# A helical minibinder against a Prochlorococcus phosphoribosyltransferase-related protein

The starting design was a three-helix minibinder of 63 residues, lying against a putative purine phosphoribosyltransferase related protein from Prochlorococcus. All structures and verdicts here came from computation, with no affinity measured.

Target sequence, possibly a single domain: MNKLSWIEFDECINSIHNQCKNKKFEGVYGFPRGGLCLAVALSHSLELPLLEEPKNNSLIIDDIYDTGYTLEKIKHIKGSETHVWVSKKKPTWWNSYRYIEDNEWIIFPWESVNAANKDRDLFYKSR

Starting binder: MKFKKLIKALKEILKRMSKEQRLEFLRKLREFNSELAKEDVDDEVWEEKMVEAAKEISDKILS

On the binder's first helix, Leu6, Ile7 and Leu10 covered the target's Leu36 and Leu50, while Lys11 paired with target Glu52. The second helix ran from a salt bridge between its Lys19 and target Glu47 to another between its Arg30 and target Asp10. The target's Arg33 met the binder's backbone at Val41 and Asp42, along with Asp43 and Trp46 on the third helix.

Edits always refer to the binder. Each mutant was built from and compared with the template, meaning the best design up to that point.

## K8H and D43Q

K8H with D43Q was predicted to weaken binding greatly. Binder His8 hydrogen-bonded to target Glu52, where lysine had packed, but the neighbouring Lys11 lost its salt bridge to that glutamate. Neutral Gln43 only grazed target Arg33, which aspartate had paired with. Losing both charge pairs probably mattered, and the mutant was dropped.

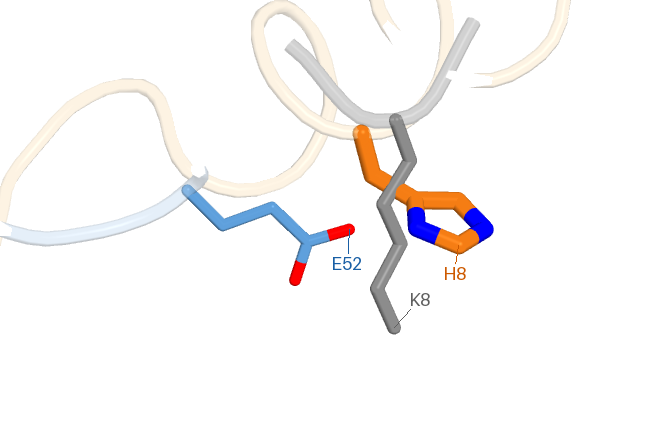
K8H beside target Glu52, with the old side chain gray, the new one orange and target residues blue. These views use one predicted model apiece and draw its polar contacts as dashes; the text counts only contacts that most of the models share.

## F3I and L23A

The mutant carrying F3I and L23A scored about level with the template, which stayed in place. Ile3, in the binder's opening loop, rested on target Pro32 as phenylalanine had, while Ala23 scarcely reached target His44. Neither the ring nor the leucine appeared essential.

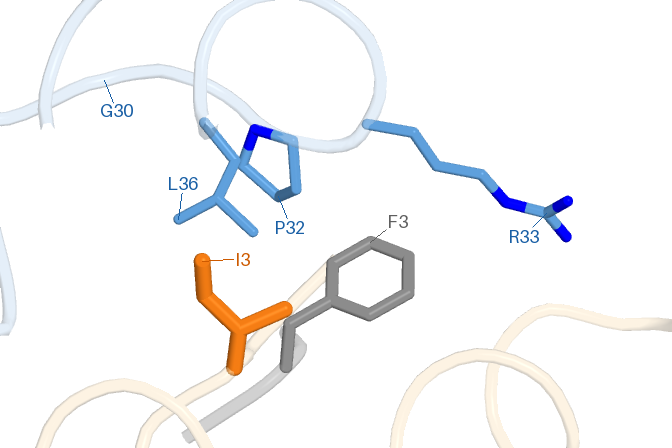
F3I near target Pro32, Arg33 and Leu36.

## L10K and A37F

With L10K and A37F, the modelled interface deteriorated severely, and no reliable pose emerged. Binder Leu10 had lain on target Leu36 and Leu50, an unwelcoming place for a charge, and Ala37 had sat against target Glu111, perhaps with little room for a ring. Either edit could have been responsible.

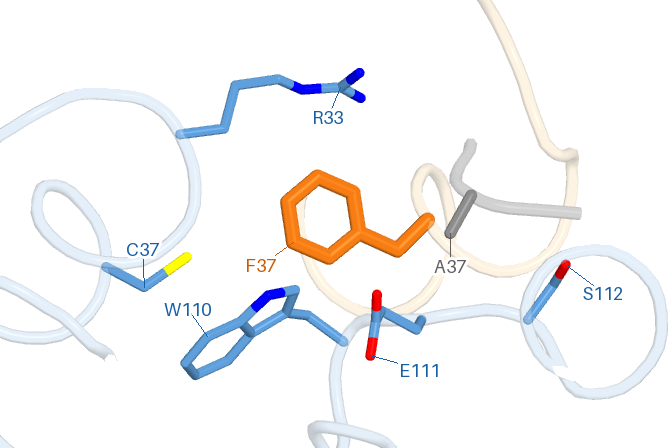
A37F with target Trp110, Glu111 and Ser112.

## I7P and N33Q

I7P and N33Q together gave a predicted gain. Binder Pro7 kept isoleucine's contact with target Glu52 and exchanged target Leu50 for Tyr29, while binder Leu14 took up packing on Leu50. On the second helix, the longer Gln33 settled against target Trp110, which asparagine had only brushed. Proline usually disrupts helices, but may have been tolerated this near the start of one. Both edits entered the template.

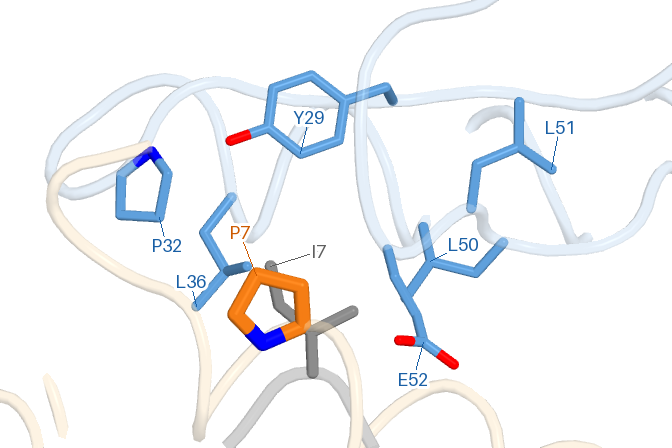
I7P among target Tyr29, Leu50 and Glu52.

## F3Y and K19I

F3Y with K19I scored below the new template. Binder Tyr3 stayed on target Pro32 and added a hydrogen bond to target Arg33. Binder Ile19 still touched target His44 but could not replace lysine's salt bridge with Glu47, which may have been worth more than the new bond.

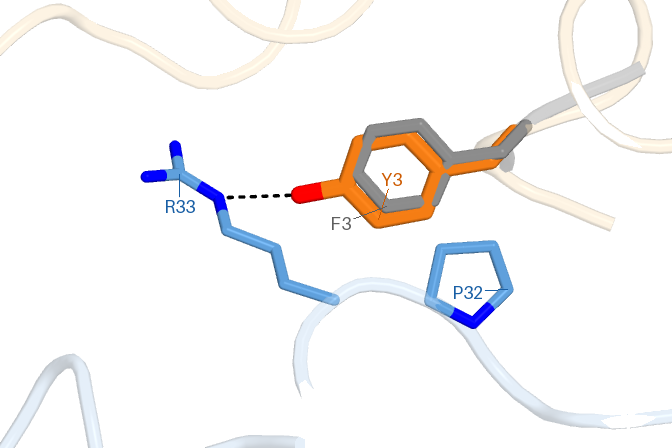
F3Y beside target Pro32 and Arg33.

## L10A, R30A and Q33T

A large predicted loss followed L10A, R30A and Q33T, with no trustworthy placement of the binder. The shortened side chains had served three patches on the target: Leu10 covered the leucine pair, Arg30 lay along Trp6, Phe9 and Cys37 while pairing with Asp10, and Gln33 met Trp110. Their combined removal probably left too little anchorage.

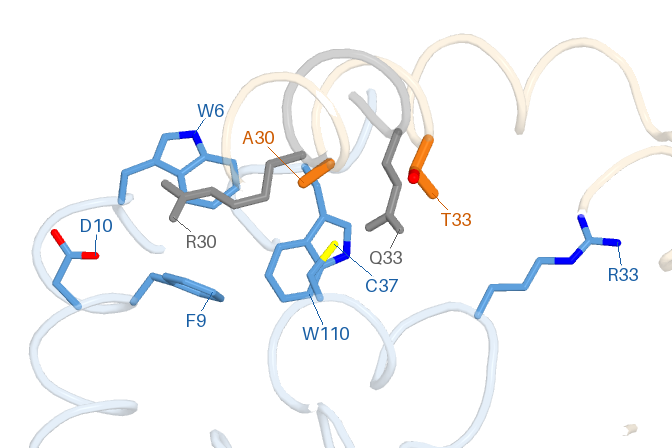
R30A and Q33T with target Trp6, Phe9, Asp10, Cys37 and Trp110.

## L29F and D43N

The L29F and D43N mutant was predicted to bind much more weakly. Binder Phe29 failed to hold leucine's contact with target Cys37, and binder Leu26 came off that cysteine too. Asn43 kept aspartate's shape and hydrogen-bonded to target Arg33, but lacked the charge for a salt bridge, echoing the earlier glutamine.

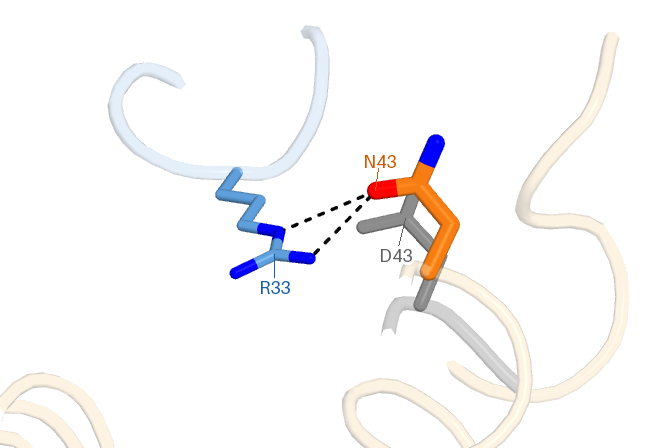
D43N next to target Arg33.

## F3R, L26I and S34K

Combining F3R, L26I and S34K put the mutant far below the template. Binder Arg3 abandoned target Pro32, and Lys34, like serine, barely reached target Trp6. Binder Ile26, branched closer to the backbone than leucine, kept target Val40 but traded Cys37 and Ala41 for His44. Thinner hydrophobic packing was a plausible cause.

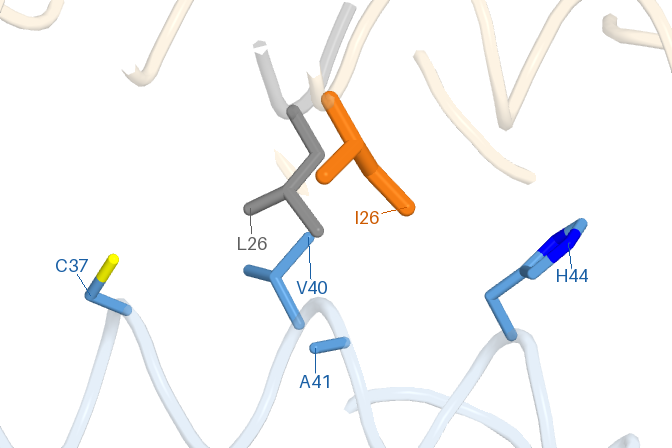
L26I among target Cys37, Val40, Ala41 and His44.

## S34R and D43L

S34R and D43L were predicted to weaken binding sharply. Binder Arg34 did more than serine, packing on target Trp6 and pairing with Asp10, but Leu43 offered target Arg33 only nonpolar contact. The binder's Met1 and Pro7 also lost packing. The new salt bridge evidently did not make up for these changes.

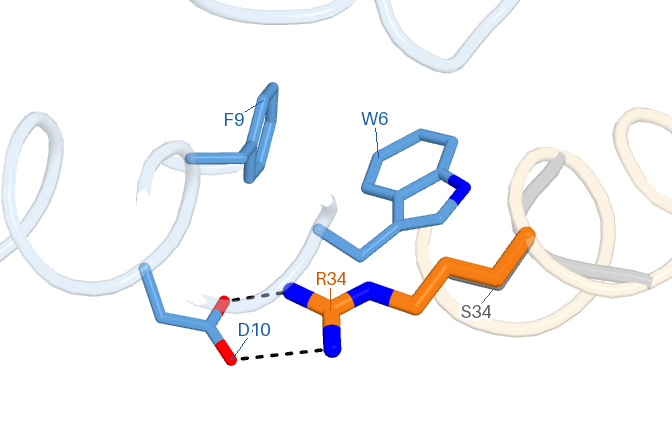
S34R near target Trp6, Phe9 and Asp10, with the old binder laid onto the new pose.

## F3T, L10I and R30Y

F3T, L10I and R30Y brought a steep predicted loss and left the pose uncertain. Threonine offered less nonpolar surface for target Pro32, isoleucine changed the shape presented to target Leu36 and Leu50, and tyrosine had no charge for target Asp10. Without a dependable structure, these remained conjectures.

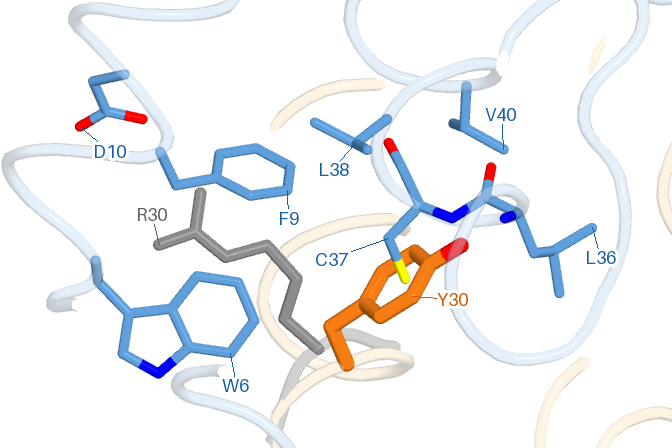
R30Y near target Trp6, Phe9, Asp10 and Cys37, with the mutant laid onto the earlier design's pose.

## P7I, A37T and K38S

The modelled interface deteriorated markedly with P7I, A37T and K38S, and the binder shifted. Its restored Ile7 returned to target Leu50 and left Tyr29. Binder Thr37 lost alanine's contact with target Glu111, and Ser38 gave up lysine's faint touch on target Ser112. Since the starting design had held its place with Ile7, the second-helix edits were the likelier source of the movement.

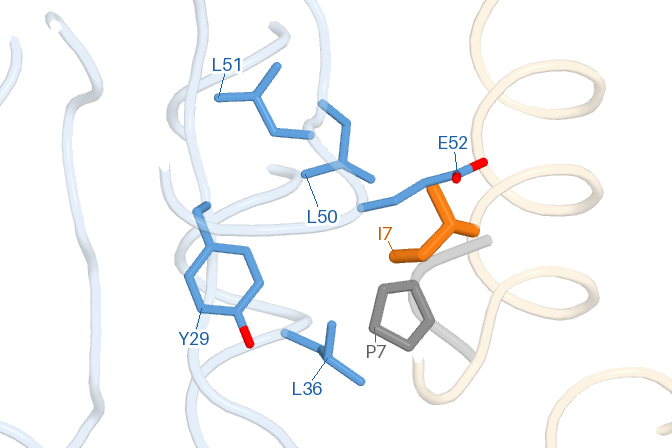
P7I with target Tyr29, Leu50 and Glu52.

## K19L and S34L

K19L with S34L scored far below the template, in an altered pose. Binder Leu34 packed on target Trp6, but Leu19 held neither of lysine's partners, target His44 and Glu47. As with isoleucine, a hydrophobic residue at 19 had removed a charge pair that may have helped position the second helix.

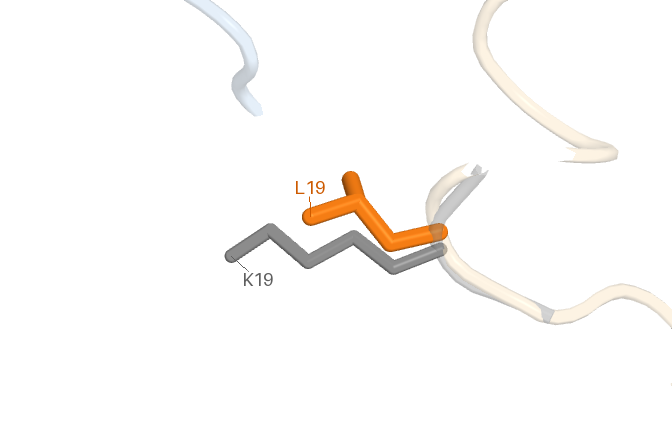
K19L with the old binder laid onto the new pose, and no target residue close enough to draw.

## R22D and A37L

For R22D and A37L the predicted loss was large, and the binder moved. Its Arg22 had only skimmed target His44, whereas Asp22 paired with target Arg33, well away from that histidine. Binder Leu37 found no stable partner, and Gln33 left target Trp110. Once more, a larger residue at 37 accompanied a disturbed pose.

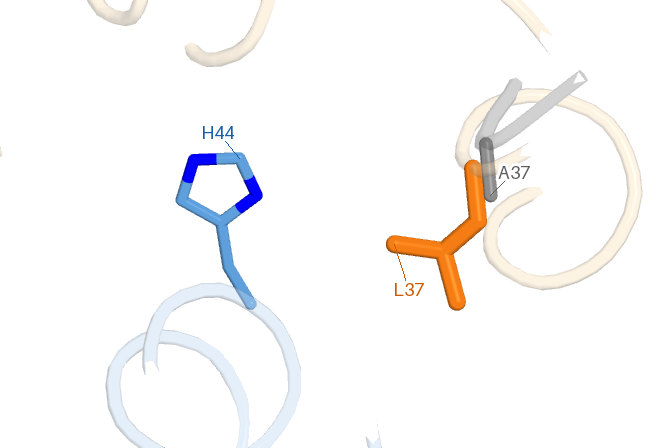
A37L and target His44, with the old binder laid onto the new pose.

## K8Y and W46Q

The K8Y and W46Q mutant was predicted to bind far more weakly. Binder Tyr8 packed on target Glu52 as lysine had, though without a complementary charge. Binder Gln46 touched and hydrogen-bonded to target Arg33 but lost Pro32. Tryptophan's broad ring had covered both, which a slim polar side chain presumably could not do.

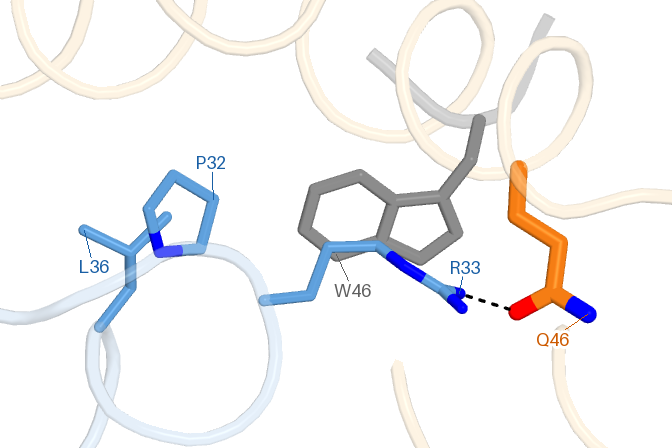
W46Q beside target Pro32, Arg33 and Leu36.

## P7M, R27Y and A37G

P7M, R27Y and A37G were predicted to strengthen binding. Long, flexible Met7 kept proline's partners on the target, Tyr29 and Glu52, and added Pro32, Leu36 and Leu50. Binder Tyr27, like arginine, made no lasting contact, and Gly37 left target Glu111 to sit lightly by Trp110, Ser112 and Ala115. Methionine's fuller packing was the most visible explanation, although it was never tested alone. All three edits were carried forward.

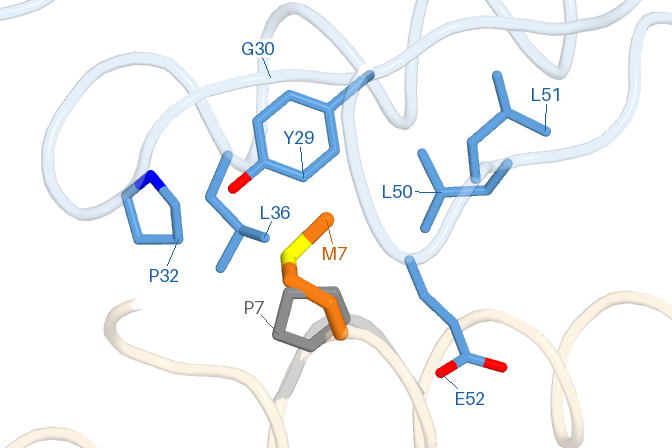
P7M among target Tyr29, Pro32, Leu36, Leu50 and Glu52.

## L14I, L23F and R30A

Against this template, L14I, L23F and R30A gave a predicted loss. Binder Ile14 added target Val40 to Leu50, and Phe23 reached beyond target His44 to Tyr124 and Arg127. Binder Ala30, however, kept only target Trp6, surrendering Phe9, Cys37 and the salt bridge with Asp10. The extra packing apparently could not replace the arginine.

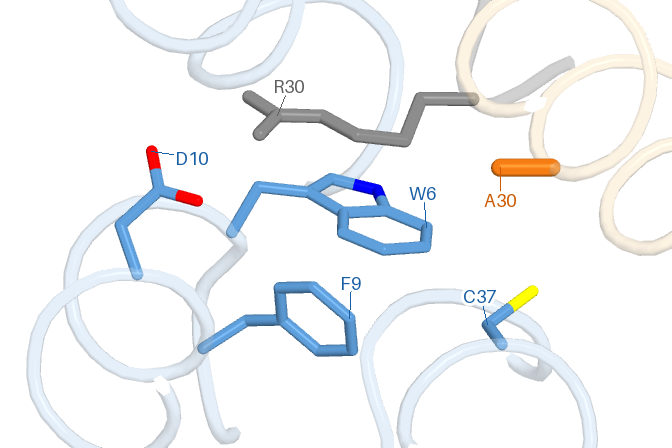
R30A with target Trp6, Phe9, Asp10 and Cys37.

## L10A, K38Y and W46E

L10A, K38Y and W46E scored below the template. Binder Ala10 hardly reached target Leu36 and Leu50, while Tyr38 gained packing on target Glu111. Binder Glu46 formed a salt bridge with target Arg33 but lost Pro32, and binder Val41's backbone bond to that arginine disappeared. Reduced hydrophobic cover probably outweighed the additions.

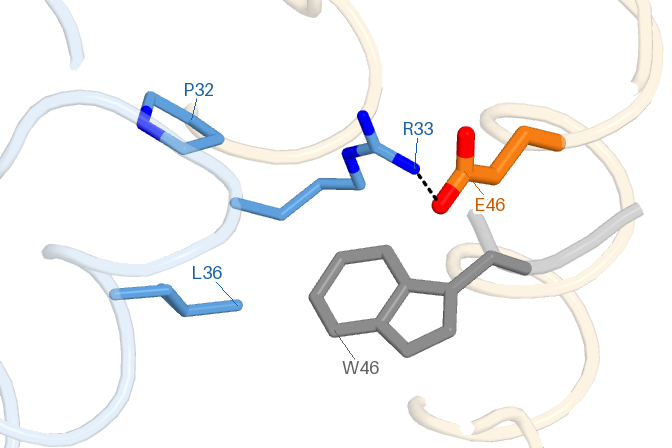
W46E beside target Pro32, Arg33 and Leu36.

## The final design and what the target favors

The best design came from the P7M, R27Y and A37G mutant and differed from the start by I7M, R27Y, N33Q and A37G. It scored far above the starting design, with a confidently modelled interface.

Final binder: MKFKKLMKALKEILKRMSKEQRLEFLYKLREFQSELGKEDVDDEVWEEKMVEAAKEISDKILS

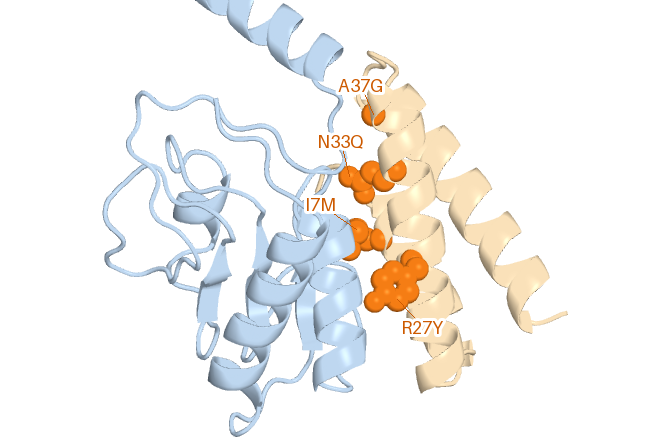
The final complex, with the target pale blue, the binder pale orange and side chains changed from the start as orange spheres.

Because edits always came in groups, each preference is an inference. The predictions favored hydrophobic cover of the target's Tyr29, Pro32, Leu36 and Leu50, supplied by binder Met7, Leu10, Trp46 and a nonpolar residue at 3. Along the second helix, they favored leucines at 26 and 29 against the target's Cys37 to Ala41 stretch, and Gln33 against target Trp110.

Around that packing, they favored complementary charges: binder Lys11 for target Glu52, Lys19 for Glu47, Arg30 for Asp10, and Asp43 for Arg33, which also bonded to the binder's backbone at 41 and 42. Binder position 37 fared best with glycine or alanine.

The changes to avoid, on these predictions, were neutralizing those charges, replacing binder Leu10 or Trp46, and adding bulk at 34 or 37. New contacts elsewhere repeatedly failed to compensate for giving up an established one.